# Designing a minibinder against Immunity protein 50

A loop phenylalanine, just past the end of a β-strand, marked the binding site on Immunity protein 50 from Cyclobacteriaceae. The starting design was a minibinder of 76 residues.

Target sequence: MNVSQEILNGLYGSEIQSIDFDFSRNSITFDLRISEAGKSRSFKLVFNEVLRYKVNKDRADEKWEFISVAEIFHLPELGAEYSIEESEKANYNYLFDGDGFEIFIMAGSLNLQES

Starting binder: HELEGERSGDKIRIIISDEDSVLELVFSRNAKLNIDLLIKDGKATLYIYAEDPELDSVVSLEKELEQDSRVKIVPN

Predicted structure:
């Protein structure tokens, strides 16, 4: 079942524990953790029926402790003010935008599970 | 805070595995990484390009993946 853009917006600030690309299942799993005041909630964001992806990571500050979620976009719903190349919109339907990196994904479906 | 700057996880690991093998690539957190997957004609090819200022090196990898392959990125 697909996850709405509103639900994706709620993942802002999550810490990425791992990203697992499983080619036998054509899936990508993000293990995410939200920590507040010593309490921790864990989630798996799973992209299914993945046809392609690319990961770009810029250089980052050496002292930054966590890789965190900035934004996750369902690209067909992205407003025209965002500067995404038309070829990328043609080849990918999700953008996972983290602190200092981005992952473009073409996937058939997406689900979110609390662990 | 004294603890905020003292993480042991200043590395990014990319683990490429299948039933027969495991390849682990380790980069500093400030490395530049480009990872592309191209699927064409039933074949999957993984491209990794990395510039790591701490290793003063550039890594370029092209690898045809097996159907049971997994690629895992661990940021700490």
């Amino acid at each position: 079942m697909n996850v709405s853009q509103e639900i994706l917006n709620g993942l802002y600030g999550s810490e990425i524990q791992s990203i697992d690309f499983d080619f036998s299942r054509n899936s990508i799993t993000f293990d995410l953790r939200i920590s507040e005041a010593g309490k921790s909630r864990s989630f798996k964001l799973v992209f299914n029926e993945v046809l392609r992806y690319k990961v770009n990571k810029d250089r980052a500050d050496e002292k930054w402790e966590f890789i965190s979620v900035a934004e996750i976009f369902h690209l067909p719903e992205l407003g025209a003010e965002y500067s995404i190349e038309e070829s990328e919109k043609a080849n990918y339907n999700y953008l996972f935008d983290g602190d200092g990196f981005e992952i473009f994904i073409m996937a058939g479906s997406l689900n979110l599970q609390e662990s | 805070h004294e603890l905020e700057g003292e993480r042991s996880g200043d590395k990014i690991r990319i683990i490429i595995s299948d039933e027969d093998s495991v390849l682990e690539l380790v980069f500093s957190r400030n490395a530049k990484l480009n990872i592309d997957l191209l699927i064409k004609d039933g074949k999957a090819t993984l491209y990794i390009y990395a510039e790591d200022p701490e290793l003063d090196s550039v890594v370029s990898l092209e690898k045809e993946l097996e159907q049971d392959s997994r690629v895992k990125i661990v940021p700490n």

The binder paired its strand 6 with the target strand leading to that residue, Phe23, and its strand 3 with the target strand ending at Lys57. All structures were computed, and every statement about binding is a prediction drawn from those models, not a measurement.

Each step made one or more replacements in the parent, meaning the best binder up to that point, and was judged against it.

## Strand 6 and the residues beyond it

Step 1. When P75I was applied, contact with the target was predicted to strengthen. Binder Pro75 had rested against target Ile16 and Ile67. Isoleucine kept that packing and added a backbone hydrogen bond to target Gln17, probably because it offers the amide hydrogen that proline lacks. Elsewhere, binder Ile39 gained contact with target Phe21 and Asn26, while binder Arg70 lost its salt bridge to target Asp22. The variant became the parent.

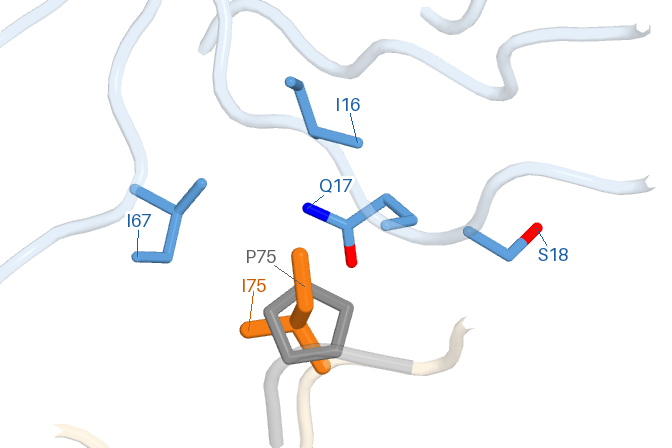
P75I beside target Ile16, Gln17, Ser18 and Ile67, with the old side chain in gray, the new one in orange and target residues in blue. Throughout, dashed lines are the polar contacts of just the one model drawn; only those that persist from model to model count as bonds in the text.

Step 2. Binding was evaluated for R70M+I73V, which hurt it badly in the prediction and left no reliable pose. Binder Arg70 had formed a salt bridge with target Asp20, and binder Ile73 had paired with and leaned on target Ile19. Methionine removed the charge and valine shortened the hydrophobic side chain, so either could have been responsible.

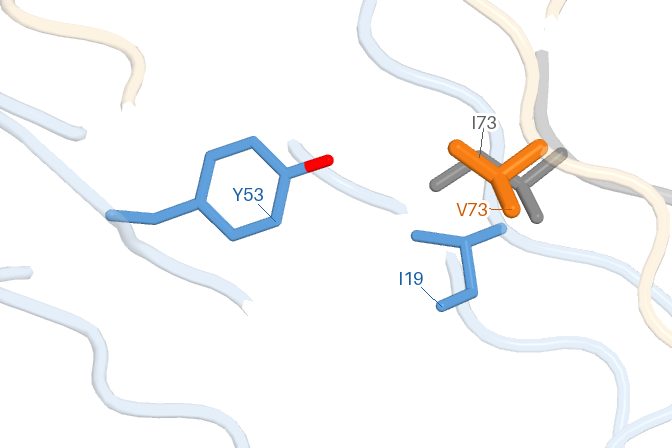
I73V with target Ile19 and Tyr53.

## Strand 3 and its neighbors

Step 3. Bearing L33R+L37M, the binder was predicted to bind far less strongly and could not be placed with confidence. Binder Leu33 had lain against target Lys57, and binder Leu37 against target Phe21 and Tyr53. An arginine beside the lysine may have been repelled, although the methionine's share was not isolated.

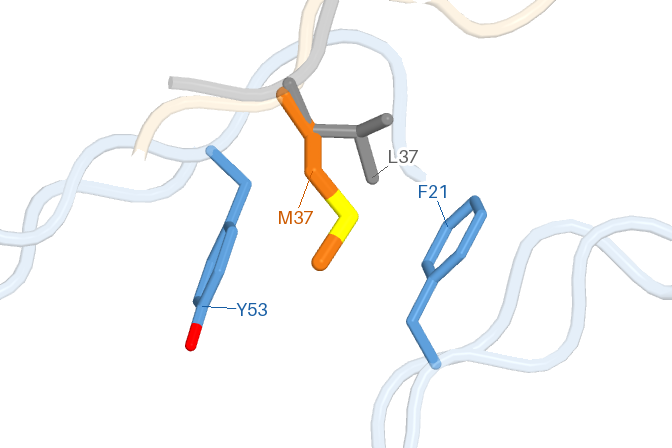
L37M laid onto the parent's pose, with target Phe21 and Tyr53.

Step 4. When I12L+R29A was applied, modelled contact weakened sharply, and no dependable complex emerged. Binder Ile12 had touched target Lys57, while binder Arg29 had hydrogen-bonded to Lys57 and to the backbone of target Glu65. Alanine could not supply arginine's reach, and leucine moved the branch point at position 12. Either may have loosened this end of the interface.

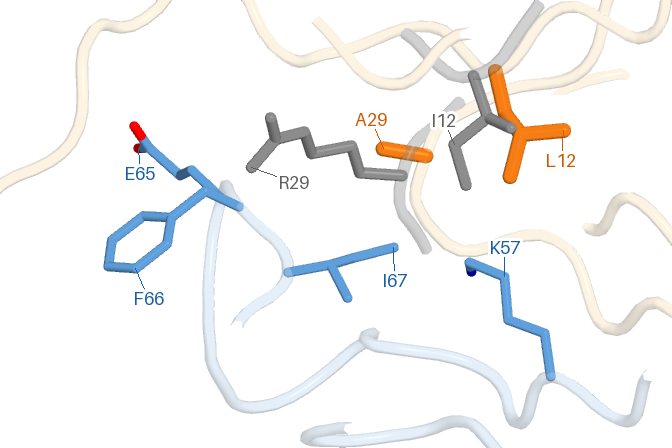
R29A and I12L with target Lys57, Glu65, Phe66 and Ile67.

Step 5. Binding was evaluated for I12M+L33Q, which was computed to hurt it severely, leaving the pose uncertain. Both original binder residues had packed against target Lys57. Most of a lysine side chain is hydrocarbon, so a flexible methionine and a polar glutamine plausibly made a poorer bed for it.

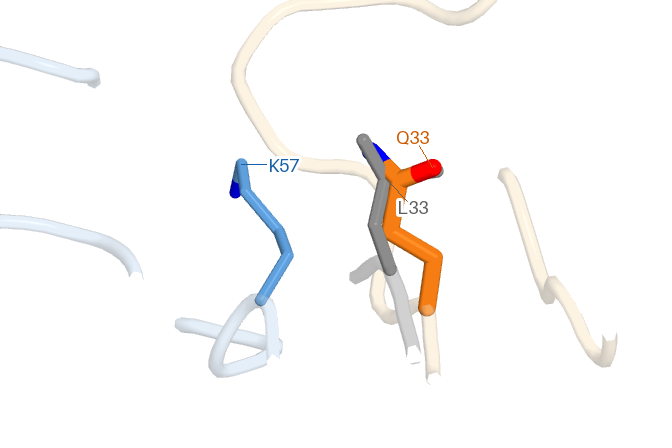
L33Q with target Lys57.

Step 6. Bearing A44P, the binder was expected to bind much more weakly, with no convincing placement. Binder Ala44, in strand 4, had sat against target Phe23. Proline removes a backbone hydrogen-bond donor and fits poorly within strands, so it may have disturbed the binder's own sheet as well as this contact.

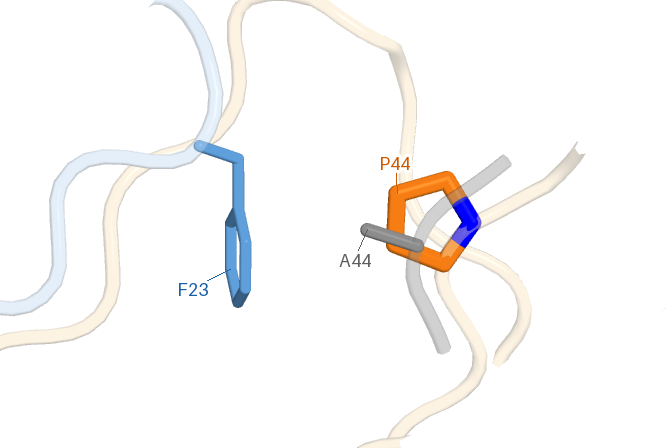
A44P with target Phe23.

Step 7. When A31D was applied, predicted contact fell steeply and the pose became unreliable. Binder Ala31 had hydrogen-bonded to target Lys57 through its backbone. An acid near a lysine might look attractive, but the aspartate may instead have upset the loop shape that presented that backbone.

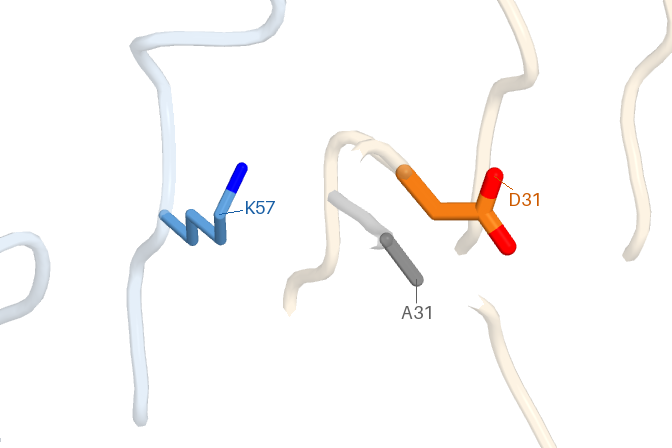
A31D with target Lys57.

Step 8. Binding was evaluated for D36F, which did heavy predicted harm and yielded no trustworthy complex. Binder Asp36 had only grazed target Tyr53 and Lys54, so its contacts did not explain the result. A bulky ring may have crowded the paired strands, or the lost negative charge may have mattered near the lysine.

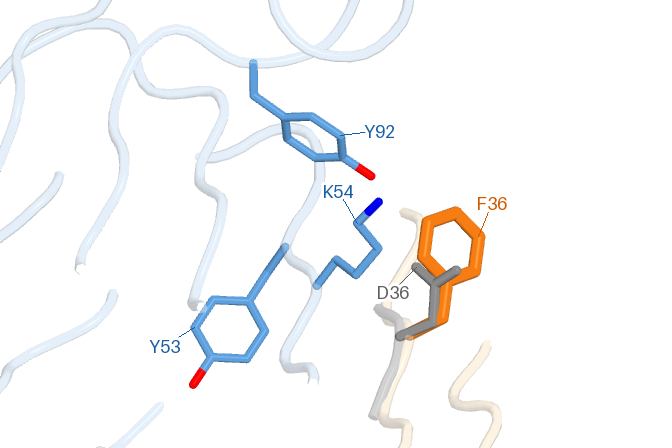
D36F with target Tyr53, Lys54 and Tyr92.

## The contacts at target Ile19 and Leu51

Step 9. Bearing I73Q, the binder was predicted to bind far more weakly and found no settled pose. Binder Ile73 had met target Ile19 with both backbone and side chain. Glutamine could in principle keep the backbone pairing, which suggested that its polar amide was unsuited to this hydrophobic spot.

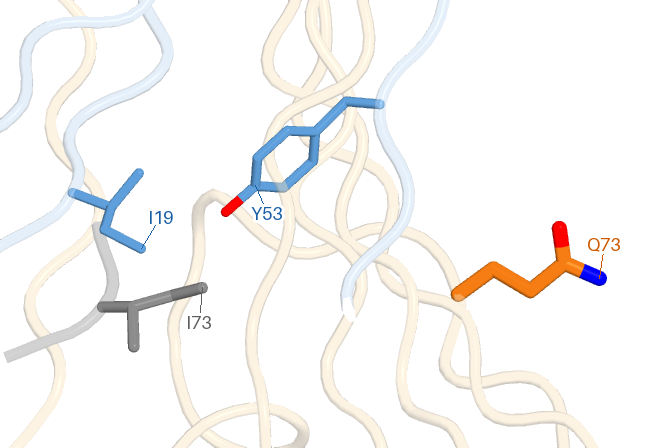
I73Q laid onto the parent's pose, with target Ile19 and Tyr53.

Step 10. When I39M+I73R was applied, computed contact weakened greatly, and the binder's position was left in doubt. Binder Ile39 had paired with target Leu51 and nestled against it, Phe21 and Asn26. Methionine gave up that β-branched shape, while arginine brought a charge up to target Ile19. The charge was a likely culprit given step 9, but the effects were not separated.

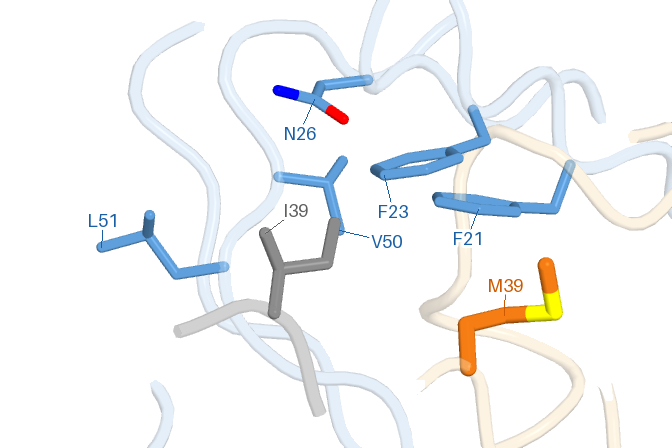
I39M laid onto the parent's pose, with target Phe21, Phe23, Asn26, Val50 and Leu51.

Step 11. Binding was evaluated for I73M, which helped it greatly in the prediction. Like isoleucine, binder Met73 paired with the backbone of target Ile19 and packed against its side chain, and binder Leu65 newly reached target Phe21. Such similar contacts did not account for so large a gain. A longer, flexible, nonpolar side chain may have filled the space better, a reading consistent with the valine, glutamine and arginine variants. This became the parent, carrying P75I+I73M.

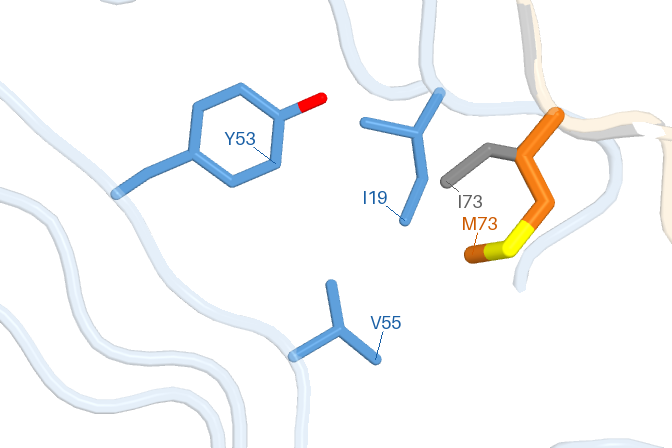
I73M with target Ile19, Tyr53 and Val55.

## The binder's loops

Step 12. Bearing A31P+P53A, the binder was expected to bind much less strongly, and no credible pose was found. Binder Ala31 had made a backbone hydrogen bond to target Lys57, and binder Pro53 had rested on target Arg59. Adding proline to one loop and removing it from another could have reshaped either.

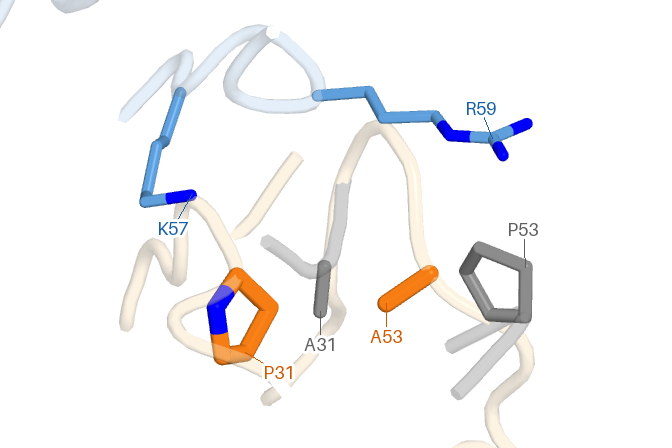
A31P and P53A laid onto the parent's pose, with target Lys57 and Arg59.

Step 13. When R29E+L65M was applied, modelled contact weakened markedly, though a pose remained. Binder Glu29 kept the backbone hydrogen bond to target Lys57 but lost arginine's packing on target Trp64. Binder Met65 touched target Phe23 but, unlike leucine, not Phe21. Binder Leu37 and Val71 gained contact with Phe23, without rescuing the variant. The lost aromatic contacts could have mattered, as could a negative charge near the target's acidic loop.

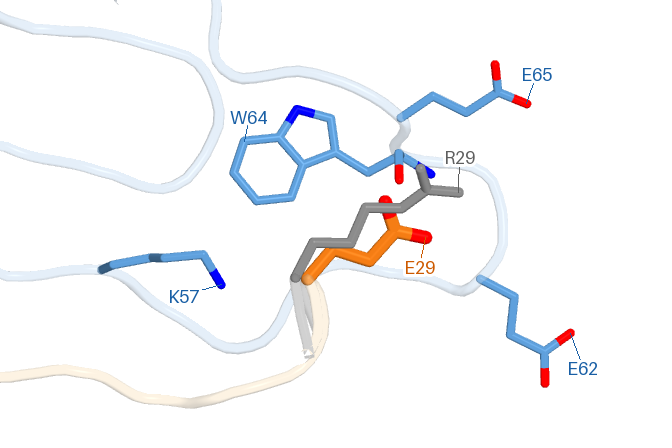
R29E with target Lys57, Glu62, Trp64 and Glu65.

Step 14. Binding was evaluated for E66P+Q67P, which helped it in the model. Binder Gln67 had packed on target Phe23 and hydrogen-bonded to the backbone of target Ser24, whereas both prolines, like Glu66 before, only brushed Phe23. Elsewhere, binder Ile12 reached target Trp64 and binder Arg70 regained its salt bridge to target Asp22. A stiffer loop may have positioned the neighboring strand better, though neither proline could be credited alone. Both joined P75I+I73M in the new parent.

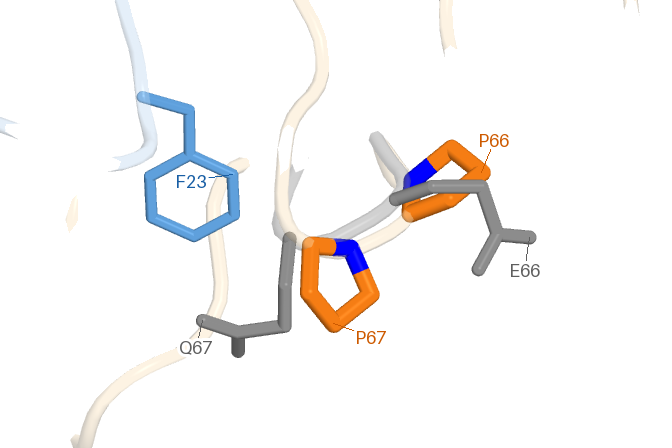
Q67P and E66P with target Phe23.

## The paired strands and target Phe21

Step 15. Bearing L33E+I39S, the binder was predicted to bind far less strongly and lacked a dependable pose. Binder Leu33 had supported target Lys57, and binder Ile39 had packed against target Phe21, Val50 and Leu51. Both ends of strand 3 thus lost hydrophobic bulk, and any attraction between glutamate and lysine apparently did not compensate.

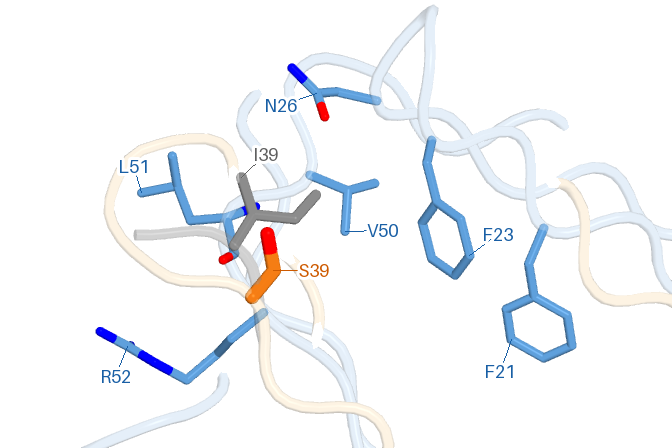
I39S with target Phe21, Phe23, Asn26, Val50, Leu51 and Arg52.

Step 16. When V71A was applied, contact was predicted to weaken, and the pose shifted. Binder Val71 had paired with and packed on target Phe21, whereas alanine hydrogen-bonded to the backbone of target Phe23 instead. Binder Ser69 lost its own bond to Phe23, and binder Arg70 its salt bridge to target Asp20, although new packing appeared elsewhere. The valine side chain seemed to help hold the strands in register.

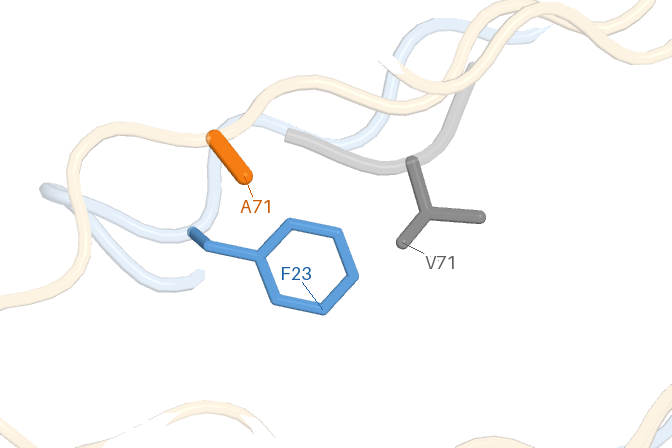
V71A with target Phe23, the parent laid onto the variant's pose.

Step 17. Binding was evaluated for L65Y+R70L, which hurt it substantially in the computation. Binder Tyr65 packed on target Phe23, which leucine had by then only skimmed. Binder Leu70, however, lost arginine's salt bridges to target Asp20 and Asp22 and merely grazed target Ser24. Binder Val71 again switched its backbone partner from target Phe21 to Phe23. The missing charge was a plausible cause, though the tyrosine may have contributed.

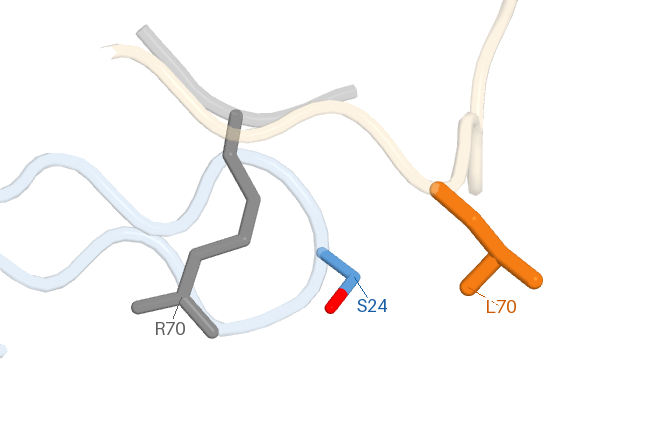
R70L with target Ser24, the parent laid onto the variant's pose.

Step 18. Bearing L33H+L38F, the binder was expected to bind much more weakly. Binder His33 kept leucine's backbone pairing and packing with target Lys57, and binder Phe38 still lay on target Arg52. The losses were nearby: binder Ile12 left target Lys57 and Trp64, and binder Arg29 lost its hydrogen bond to Lys57. The histidine ring may have displaced these neighbors, but it was not tested alone.

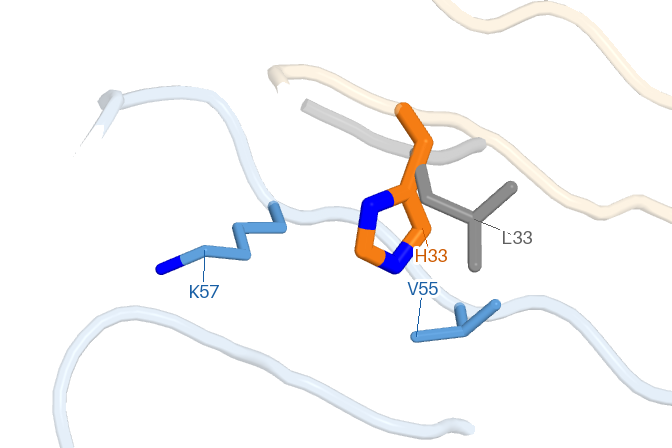
L33H with target Val55 and Lys57.

Step 19. When L37D+P67W was applied, predicted contact dropped sharply, and no firm pose remained. Binder Leu37 had paired with target Tyr53 and packed against it and Phe21, while binder Pro67 had scarcely met target Phe23. Burying an aspartate between aromatic rings would probably be costly, and tryptophan also removed a constraint from the loop.

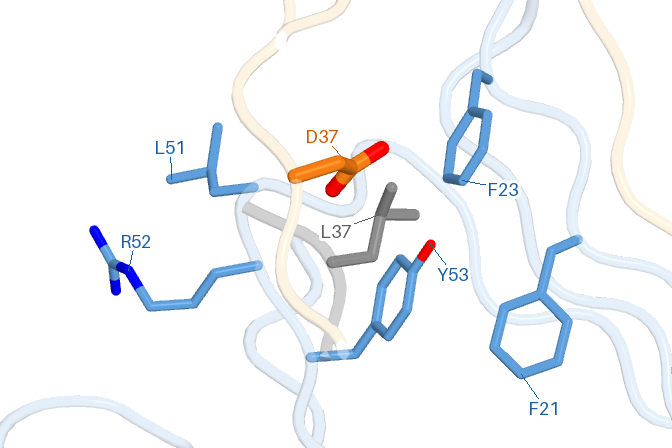
L37D with target Phe21, Phe23, Leu51, Arg52 and Tyr53.

## What the target favored

The best design came from step 14 and carried E66P+Q67P+I73M+P75I. It was predicted to bind far better than the starting binder, with a confidently modelled interface.

Final binder: HELEGERSGDKIRIIISDEDSVLELVFSRNAKLNIDLLIKDGKATLYIYAEDPELDSVVSLEKELPPDSRVKMVIN

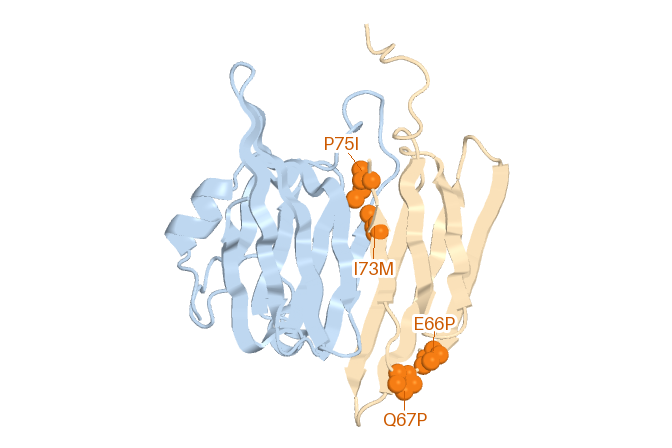
The whole final complex, with the target in pale blue, the binder in pale orange and side chains that differ from the start as orange spheres.

The predictions favored a binder that paired backbones with both target strands. Binder Leu33, Ile35, Leu37 and Ile39 ran along target Lys57, Val55, Tyr53 and Leu51, while binder Ser69, Val71, Met73 and Ile75 ran along target Phe23, Phe21, Ile19 and Gln17.

These strands called for mostly nonpolar side chains. The clearest evidence, from single replacements, favored methionine at binder position 73, isoleucine over proline at 75 and valine over alanine at 71. Paired replacements suggested, less directly, keeping Leu33, Leu37 and Ile39, with Ile12 and Arg29 near target Lys57 and Trp64, and a positive Arg70 facing target Asp20 and Asp22. Prolines at binder positions 66 and 67 were favored together.

The models argued against polar or charged residues at the hydrophobic strand positions, proline at binder position 44, aspartate at 31 and phenylalanine at 36. Extra packing on target Phe23 was no guide to success, since it appeared in several variants predicted to bind more weakly.